The binder covers a patch of antibiotic biosynthesis monooxygenase from Bacteroidales where helices meet strands. Leucines, a phenylalanine, a valine and a methionine make the surface partly oily, while lysines and glutamates add charge.

Target sequence: MVRLNVSLITETEENAKKLEEVATELVAFSLRDKGCIDYDLYRSKTNNDRFLIIETWNSEEDLKAHSESDHFKRLVPEMEKLSKMTLEKFNF

Starting binder, a nanobody: EVQLVESGGGLVQAGGSLRLSCAASGSIGLILAVGWYRQAPGKQRVVVASIPVFEADKYSNSVKGRFTISRDNAKNTVYLQMNSLKPEDTAVYYCWLKTLRGAEYWGQGTQVTVSS

This is the structural model for those sequences.
Amino acid sequence: MVRLNVSLITETEENAKKLEEVATELVAFSLRDKGCIDYDLYRSKTNNDRFLIIETWNSEEDLKAHSESDHFKRLVPEMEKLSKMTLEKFNF
Amino acid sequence: EVQLVESGGGLVQAGGSLRLSCAASGSIGLILAVGWYRQAPGKQRVVVASIPVFEADKYSNSVKGRFTISRDNAKNTVYLQMNSLKPEDTAVYYCWLKTLRGAEYWGQGTQVTVSS
Repeated sequence: MVRLNVSLITETEENAKKLEEVATELVAFSLRDKGCIDYDLYRSKTNNDRFLIIETWNSEEDLKAHSESDHFKRLVPEMEKLSKMTLEKFNF
Repeated sequence: EVQLVESGGGLVQAGGSLRLSCAASGSIGLILAVGWYRQAPGKQRVVVASIPVFEADKYSNSVKGRFTISRDNAKNTVYLQMNSLKPEDTAVYYCWLKTLRGAEYWGQGTQVTVSS
């Protein structure tokens, strides 16, 4: 299985509110992708400019298909405009 | 702006090993892939190994089983462990990085020379 931890750090509360809207839509679509085991958005209670997306995929093949989806191609670039994104990938 | 700095190249006898490092610095967006290319004298630059974020690691057939690519995300560093080196591996090795927005970045290159 594959785990992704996606860190998103915003510079302004305006960007944070827009990020929540875009990322919430991404969560909704991603949960229906083949091989998606879990996918959710979190906002830190102790660091208000920090968000985390935690994703669990059944396989790298399913993760690749997700990265090629219309919702990924539409929404992830918008999230990159709104935040500094970094990614950690784990196989287990 | 992104800067890639390679190290670890040099002269080695056939059958030996080298470990290349590539340190990435600057304002890096979301990374889609990192990797190593090489260019032998008079030839085109070709892929050696890569780590695409959304796929399994890739190796050229000529290095599969001998070379291992790895990444340390905390240090923004990419490694190439080269074992069982052959004279045919002699080339300038370039670190490469591709971002979500399609930008590609290259290091200056490090010379690897494998003597018979």

All structures and binding effects here come from computation, with nothing measured at the bench. Residues are numbered sequentially along each chain, and CDR1 to CDR3 are the nanobody's binding loops. Each trial modifies the running best and is compared with it; changes carry forward only where stated.

## Trial 1: Phe54 to Leu

Binder Phe54, in CDR2, rests against target Leu63, Ser67, Phe72 and Leu87. What would you expect from Phe54 to Leu?

Result: Expect weaker binding. No reliable bound structure emerges, perhaps because leucine fills less space than the ring.

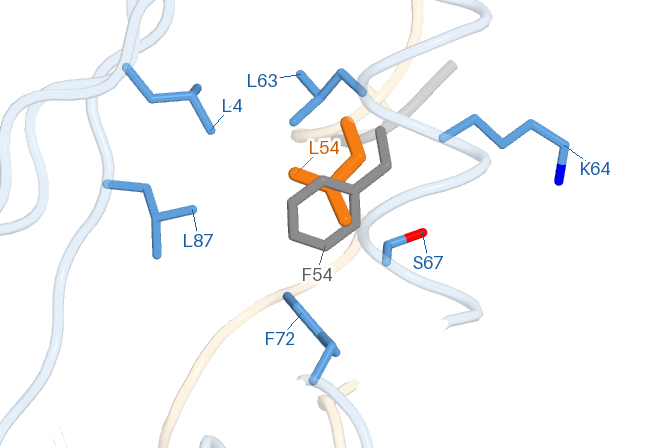
Phe54 to Leu, with the old side chain gray, the new one orange, and target residues including Leu63 and Phe72 blue. Throughout, dashed lines are the polar contacts of just the one model drawn; the text goes by what most predictions agree on, which may be fewer bonds.

## Trial 2: Glu55 to Asp

In CDR2, Glu55 touches target Lys64 and has a backbone hydrogen bond to Lys89. What does Glu55 to Asp do to affinity?

Result: Predicted affinity stays about level. Aspartate keeps the hydrogen bond and forms a salt bridge with Lys64, whose benefit may be offset by shedding water.

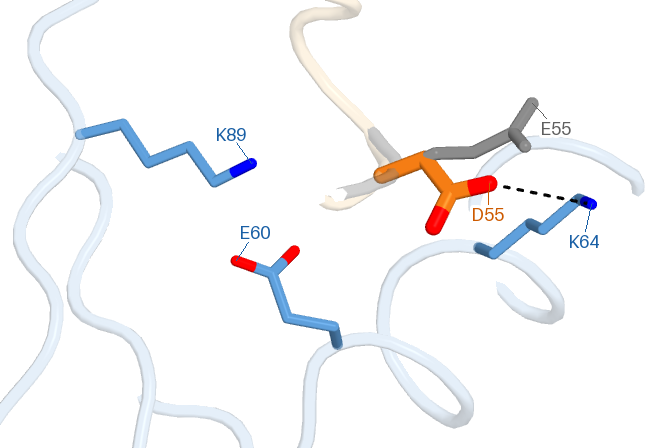
Glu55 to Asp beside target Lys64 and Lys89.

## Trial 3: Phe54 to Trp

What is the expected outcome of Phe54 to Trp, enlarging the ring that meets target Leu63, Ser67, Phe72 and Leu87?

Result: Probably diminished binding. The binder cannot be placed with confidence, so tryptophan may fit poorly in this design.

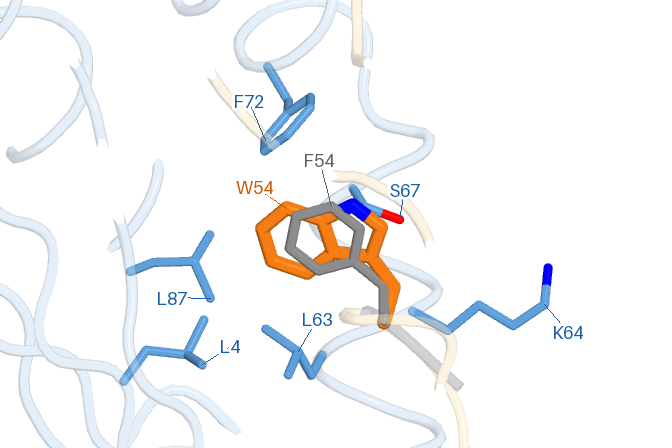
Phe54 to Trp near target Leu63, Phe72 and Leu87.

## Trial 4: Ala56 to Gly

Ala56, in CDR2, just grazes target Glu60. Is Ala56 to Gly likely to hurt?

Result: No, binding probably stays much the same. A backbone hydrogen bond to Glu60 appears, possibly balanced by glycine's extra flexibility.

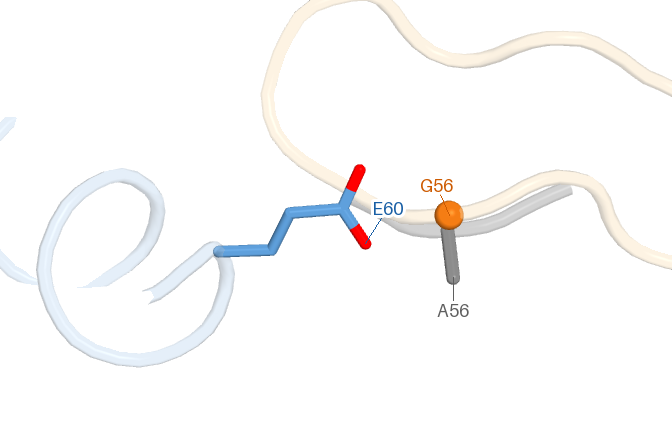
Ala56 to Gly beside target Glu60.

## Trial 5: Leu100 to Tyr

In CDR3, Leu100 lies against target Val76 and Pro77. Is Leu100 to Tyr bad news?

Result: Yes, predicted binding weakens. There is no dependable complex to inspect, but tyrosine's hydroxyl may suit this oily spot poorly.

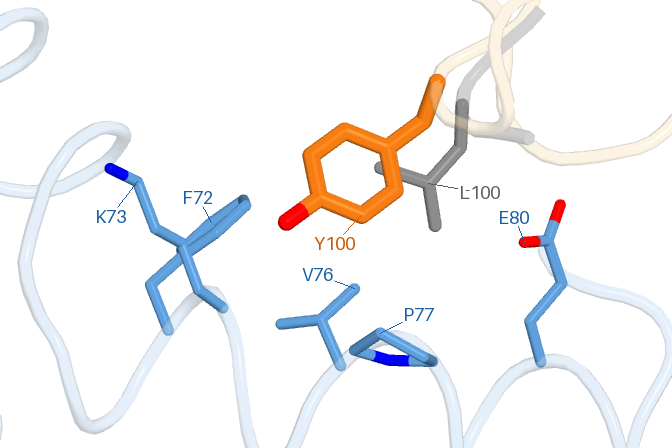
Leu100 to Tyr near target Val76 and Pro77.

## Trial 6: Phe54 to Met, Leu100 to Ile

Binder Phe54 meets the target cluster around Phe72, and binder Leu100 meets Val76 and Pro77. What would you expect from flexible methionine and branched isoleucine in their places?

Result: Expect weaker binding. The binder's placement becomes uncertain, and either change could be responsible.

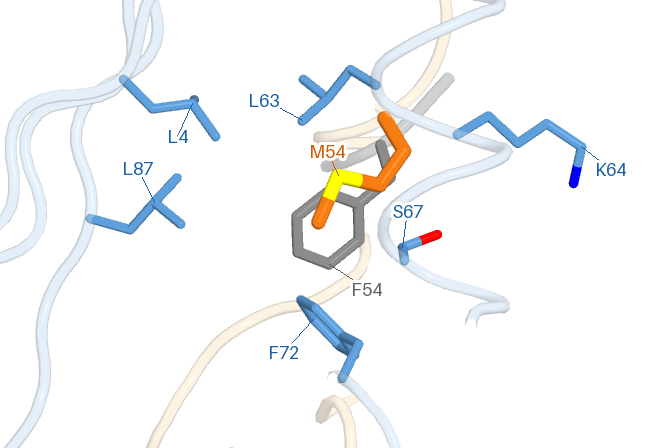
Phe54 to Met near target Leu63, Phe72 and Leu87.

## Trial 7: Val53 to Ala

Val53, in CDR2, touches target Leu87 and makes a backbone hydrogen bond to Lys89. What does Val53 to Ala do to affinity?

Result: It raises predicted affinity and is kept. The hydrogen bond survives without the Leu87 contact. Binder Arg101 now meets target Glu80, while binder Leu100 leaves Val76 and Pro77. A smaller side chain may let the loops settle differently.

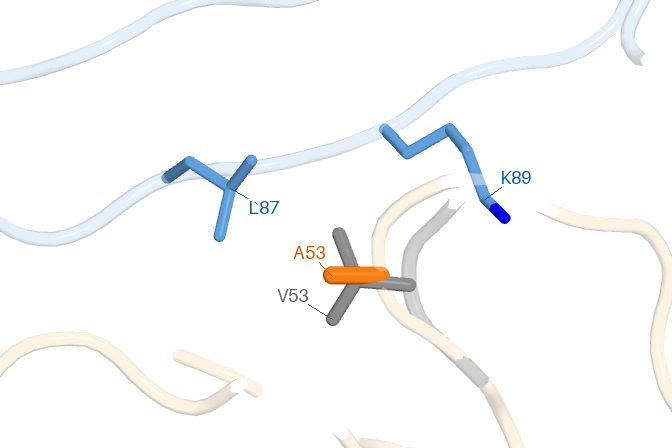
Val53 to Ala beside target Leu87 and Lys89.

## Trial 8: Phe54 to Trp

With Ala53 next door, binder Phe54 reaches target Leu4 as well as its earlier partners. What is the expected outcome of Phe54 to Trp now?

Result: Probably much weaker binding. No convincing arrangement is found, suggesting that Ala53 alone does not accommodate the larger ring.

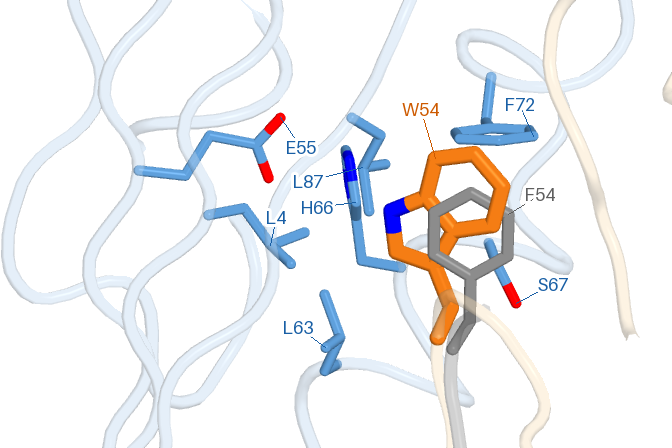
Phe54 to Trp near target Leu4, Leu63 and Phe72.

## Trial 9: Glu55 to Asp, Leu100 to Phe

Binder Glu55 still contacts target Lys64 and Lys89, while binder Leu100 only brushes Val76 and Glu80. Are Glu55 to Asp and Leu100 to Phe likely to hurt?

Result: No, they are predicted to help, and both are kept. Asp55 adds a salt bridge to Lys64, and Phe100 spreads across target Phe72, Val76, Pro77 and Glu80. Aspartate alone was neutral earlier, which hints at the ring's broader packing, but Phe100 is never tested separately.

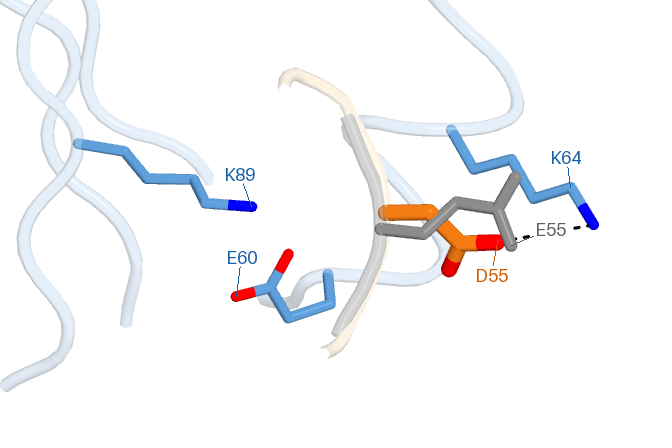
Glu55 to Asp with target Glu60, Lys64 and Lys89.

## Trial 10: Leu30 to Phe, Asp55 to Trp

Leu30, in CDR1, touches target Glu80 and Met85, sharing a backbone hydrogen bond with the latter. Binder Asp55 pairs with target Lys64. Are Leu30 to Phe and Asp55 to Trp bad news?

Result: Yes, predicted binding falls sharply, leaving no trustworthy complex. Added bulk or the lost negative charge could be to blame.

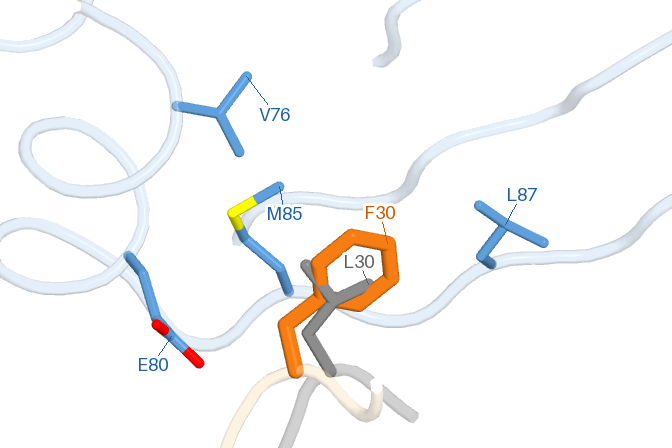
Leu30 to Phe near target Glu80 and Met85.

## Trial 11: Asp55 to Glu, Ala56 to Pro

Binder Asp55 bridges to target Lys64, and its neighbor Ala56 now rests on target Glu60. What would you expect from Asp55 to Glu with Ala56 to Pro?

Result: Expect far weaker binding. Both still touch their partners, but the salt bridge disappears and binder Phe54 loses target Leu4. The longer acid, the rigid proline or both may disturb the loop.

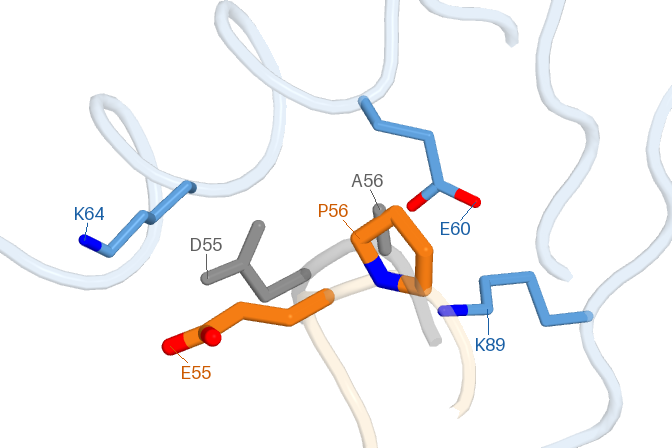
Asp55 to Glu and Ala56 to Pro near target Glu60 and Lys64.

## Trial 12: Ala53 to Glu

Binder Ala53 holds target Lys89 through a backbone hydrogen bond. What does Ala53 to Glu do to affinity?

Result: It greatly lowers predicted affinity. The bond persists, though binder Phe54 again loses target Leu4. A long, charged side chain may be unwelcome beside the target's oily Leu87.

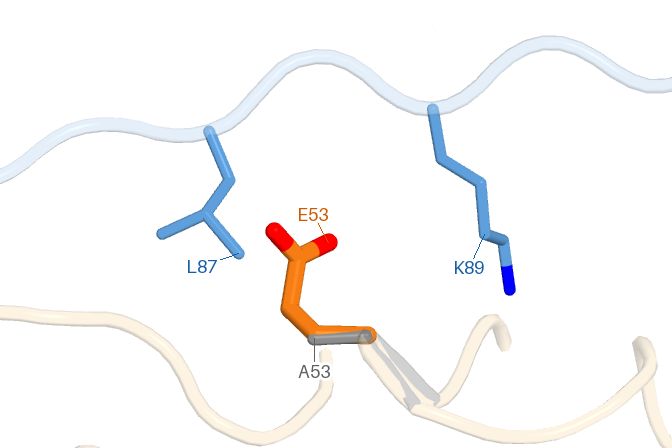
Ala53 to Glu beside target Leu87 and Lys89.

## Trial 13: Phe54 to Trp

Binder Phe54 now touches target Leu4, Leu63, Ser67, Phe72 and Leu87, with a backbone hydrogen bond to Lys64. What is the expected outcome of Phe54 to Trp here?

Result: Probably improved binding, and the change is kept. Tryptophan retains all these partners except Leu4, so contacts do not explain the gain. Asp55 and Phe100 have arrived since its last attempt, and may together position the binder to suit the larger ring.

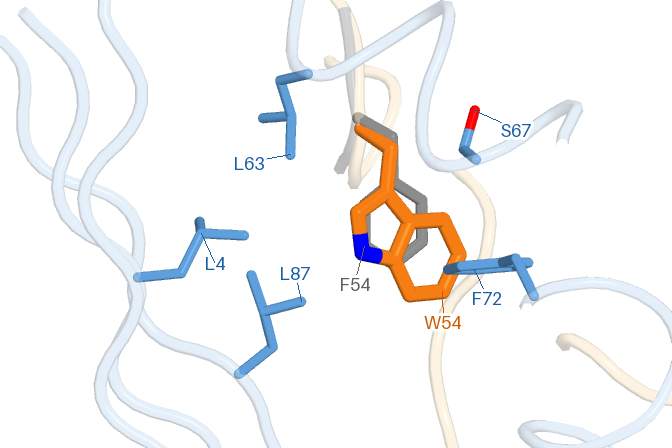
Phe54 to Trp among target Leu63, Ser67, Phe72 and Leu87.

## Trial 14: Leu32 to Asn, Pro52 to His

Leu32, in CDR1, has no lasting target contact, while Pro52, in CDR2, makes a backbone hydrogen bond to target Lys89. Are Leu32 to Asn and Pro52 to His likely to hurt?

Result: No, they are expected to help, and both carry forward. Their own contacts stay the same, and binder Trp54 loses its backbone bond to target Lys64, leaving the improvement unexplained.

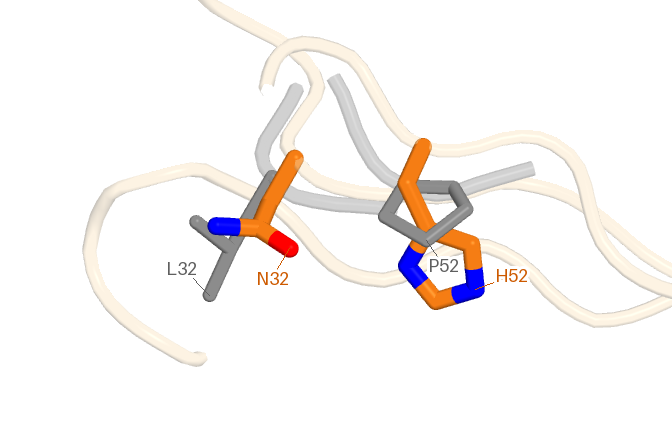
Leu32 to Asn and Pro52 to His, with no target residue near enough to draw.

## Trial 15: Ala53 to Ile, Asp55 to Glu

Binder Ala53 now nestles against target Leu87, and binder Asp55 pairs with Lys64. Are Ala53 to Ile and Asp55 to Glu bad news?

Result: Yes, modelled binding is much weaker. The salt bridge survives, but Ile53 loses Leu87, and framework residue Asn73 loses target Glu88. Either larger side chain might displace the loop.

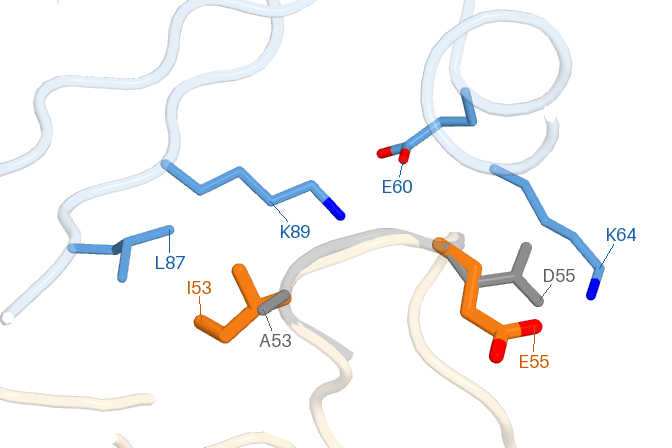
Ala53 to Ile and Asp55 to Glu near target Lys64 and Leu87.

## Trial 16: His52 to Gly, Ala53 to Gly

Binder His52 and Ala53 both form backbone hydrogen bonds to target Lys89, and Ala53 touches Leu87. What would you expect from changing both to Gly?

Result: Expect far weaker binding. No clear binding arrangement remains, possibly because adjacent glycines leave the loop too floppy.

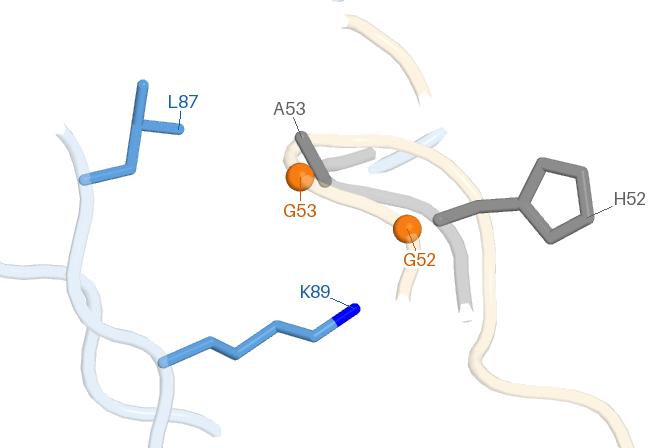
His52 to Gly and Ala53 to Gly beside target Leu87 and Lys89.

## Trial 17: Gly29 to Asn

Gly29, in CDR1, skims target Met85. What does Gly29 to Asn do to affinity?

Result: Predicted affinity is about unchanged. Asparagine touches target Lys84 and hydrogen bonds to the Met85 backbone, perhaps merely replacing bonds to water.

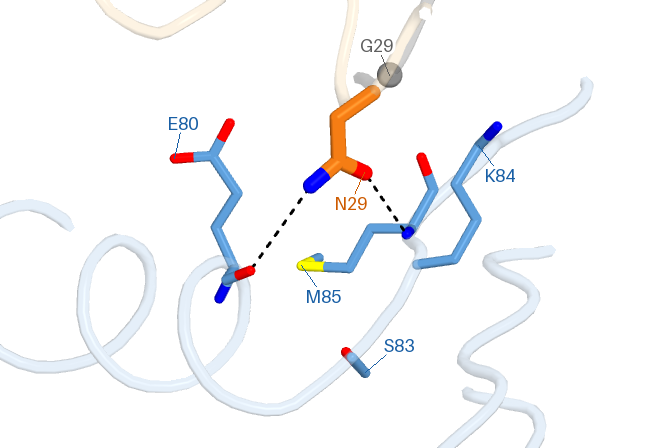
Gly29 to Asn near target Lys84 and Met85.

## Trial 18: Lys98 to Leu

Lys98, in CDR3, makes no consistent target contact. What is the expected outcome of Lys98 to Leu?

Result: Probably similar binding. Leucine does not engage the target either, which likely explains why.

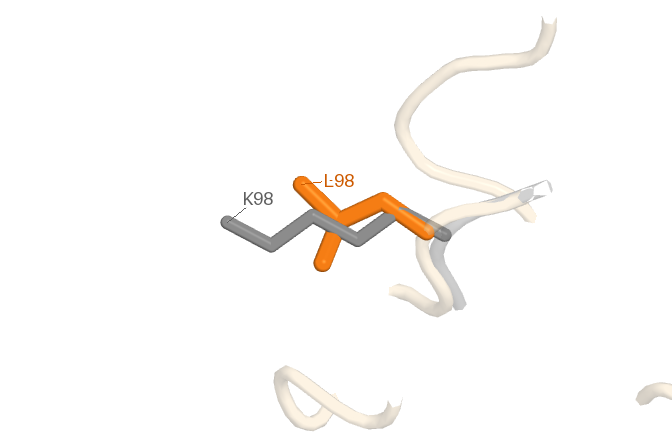
Lys98 to Leu, with no target residue near enough to draw.

## Trial 19: Gly29 to Asn, Lys98 to Leu

Binder Gly29 hardly reaches target Met85, and binder Lys98 has no regular partner. Is combining Gly29 to Asn with Lys98 to Leu likely to hurt?

Result: No, binding probably stays about the same. Asn29 hydrogen bonds to target Glu80, Ser83 and Met85, while Leu98 remains unengaged. Again, the polar contacts may only repay the cost of displacing water.

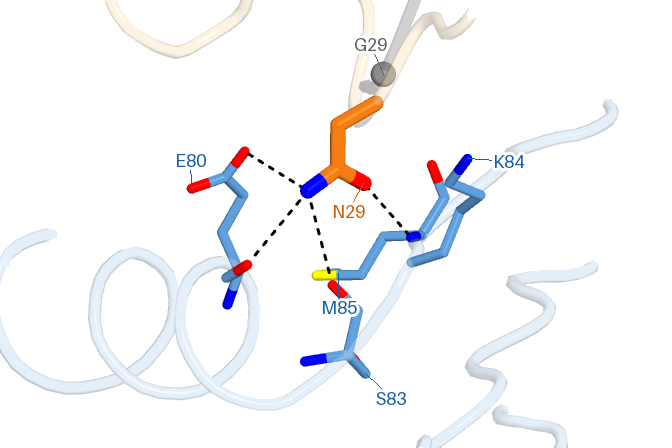
Gly29 to Asn near target Glu80, Ser83 and Met85.

## The overall best

The design from trial 14 is predicted to bind far better than the start. It carries Leu32 to Asn, Pro52 to His, Val53 to Ala, Phe54 to Trp, Glu55 to Asp and Leu100 to Phe.

Final sequence: EVQLVESGGGLVQAGGSLRLSCAASGSIGLINAVGWYRQAPGKQRVVVASIHAWDADKYSNSVKGRFTISRDNAKNTVYLQMNSLKPEDTAVYYCWLKTFRGAEYWGQGTQVTVSS

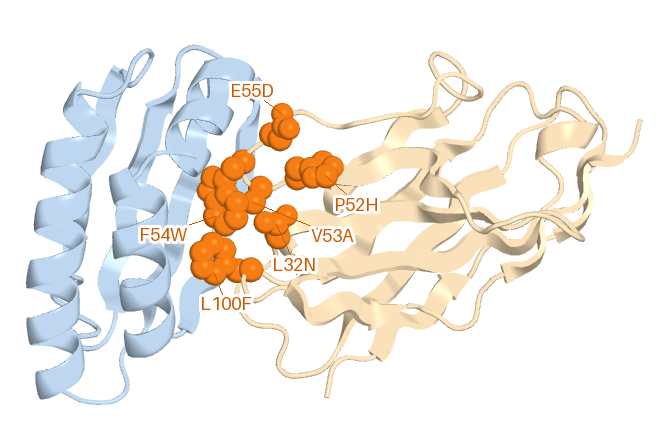
The final complex, with the target pale blue, the binder pale orange and changed side chains as orange spheres.

## What this target wants

The predictions favor aromatic rings at binder positions 54 and 100. The first meets target Leu63, Phe72 and Leu87, with tryptophan beating phenylalanine only once Asp55 and Phe100 are present. The second is a phenylalanine covering target Val76 and Pro77.

Around them, the favored binder has a small alanine at 53, an aspartate at 55 facing target Lys64, a leucine at 30 against target Met85, and CDR2 backbone hydrogen bonds to target Lys89. Binder Asn32 and His52 help as a pair, for unclear reasons.

The predictions discourage leucine at 54, tyrosine at 100 and larger residues at 53. Paired changes also warn against big rings at 30 and 55, glycines at 52 and 53, and Glu55 with Pro56. Extra hydrogen bonds from positions 29 and 56 bring no clear predicted gain.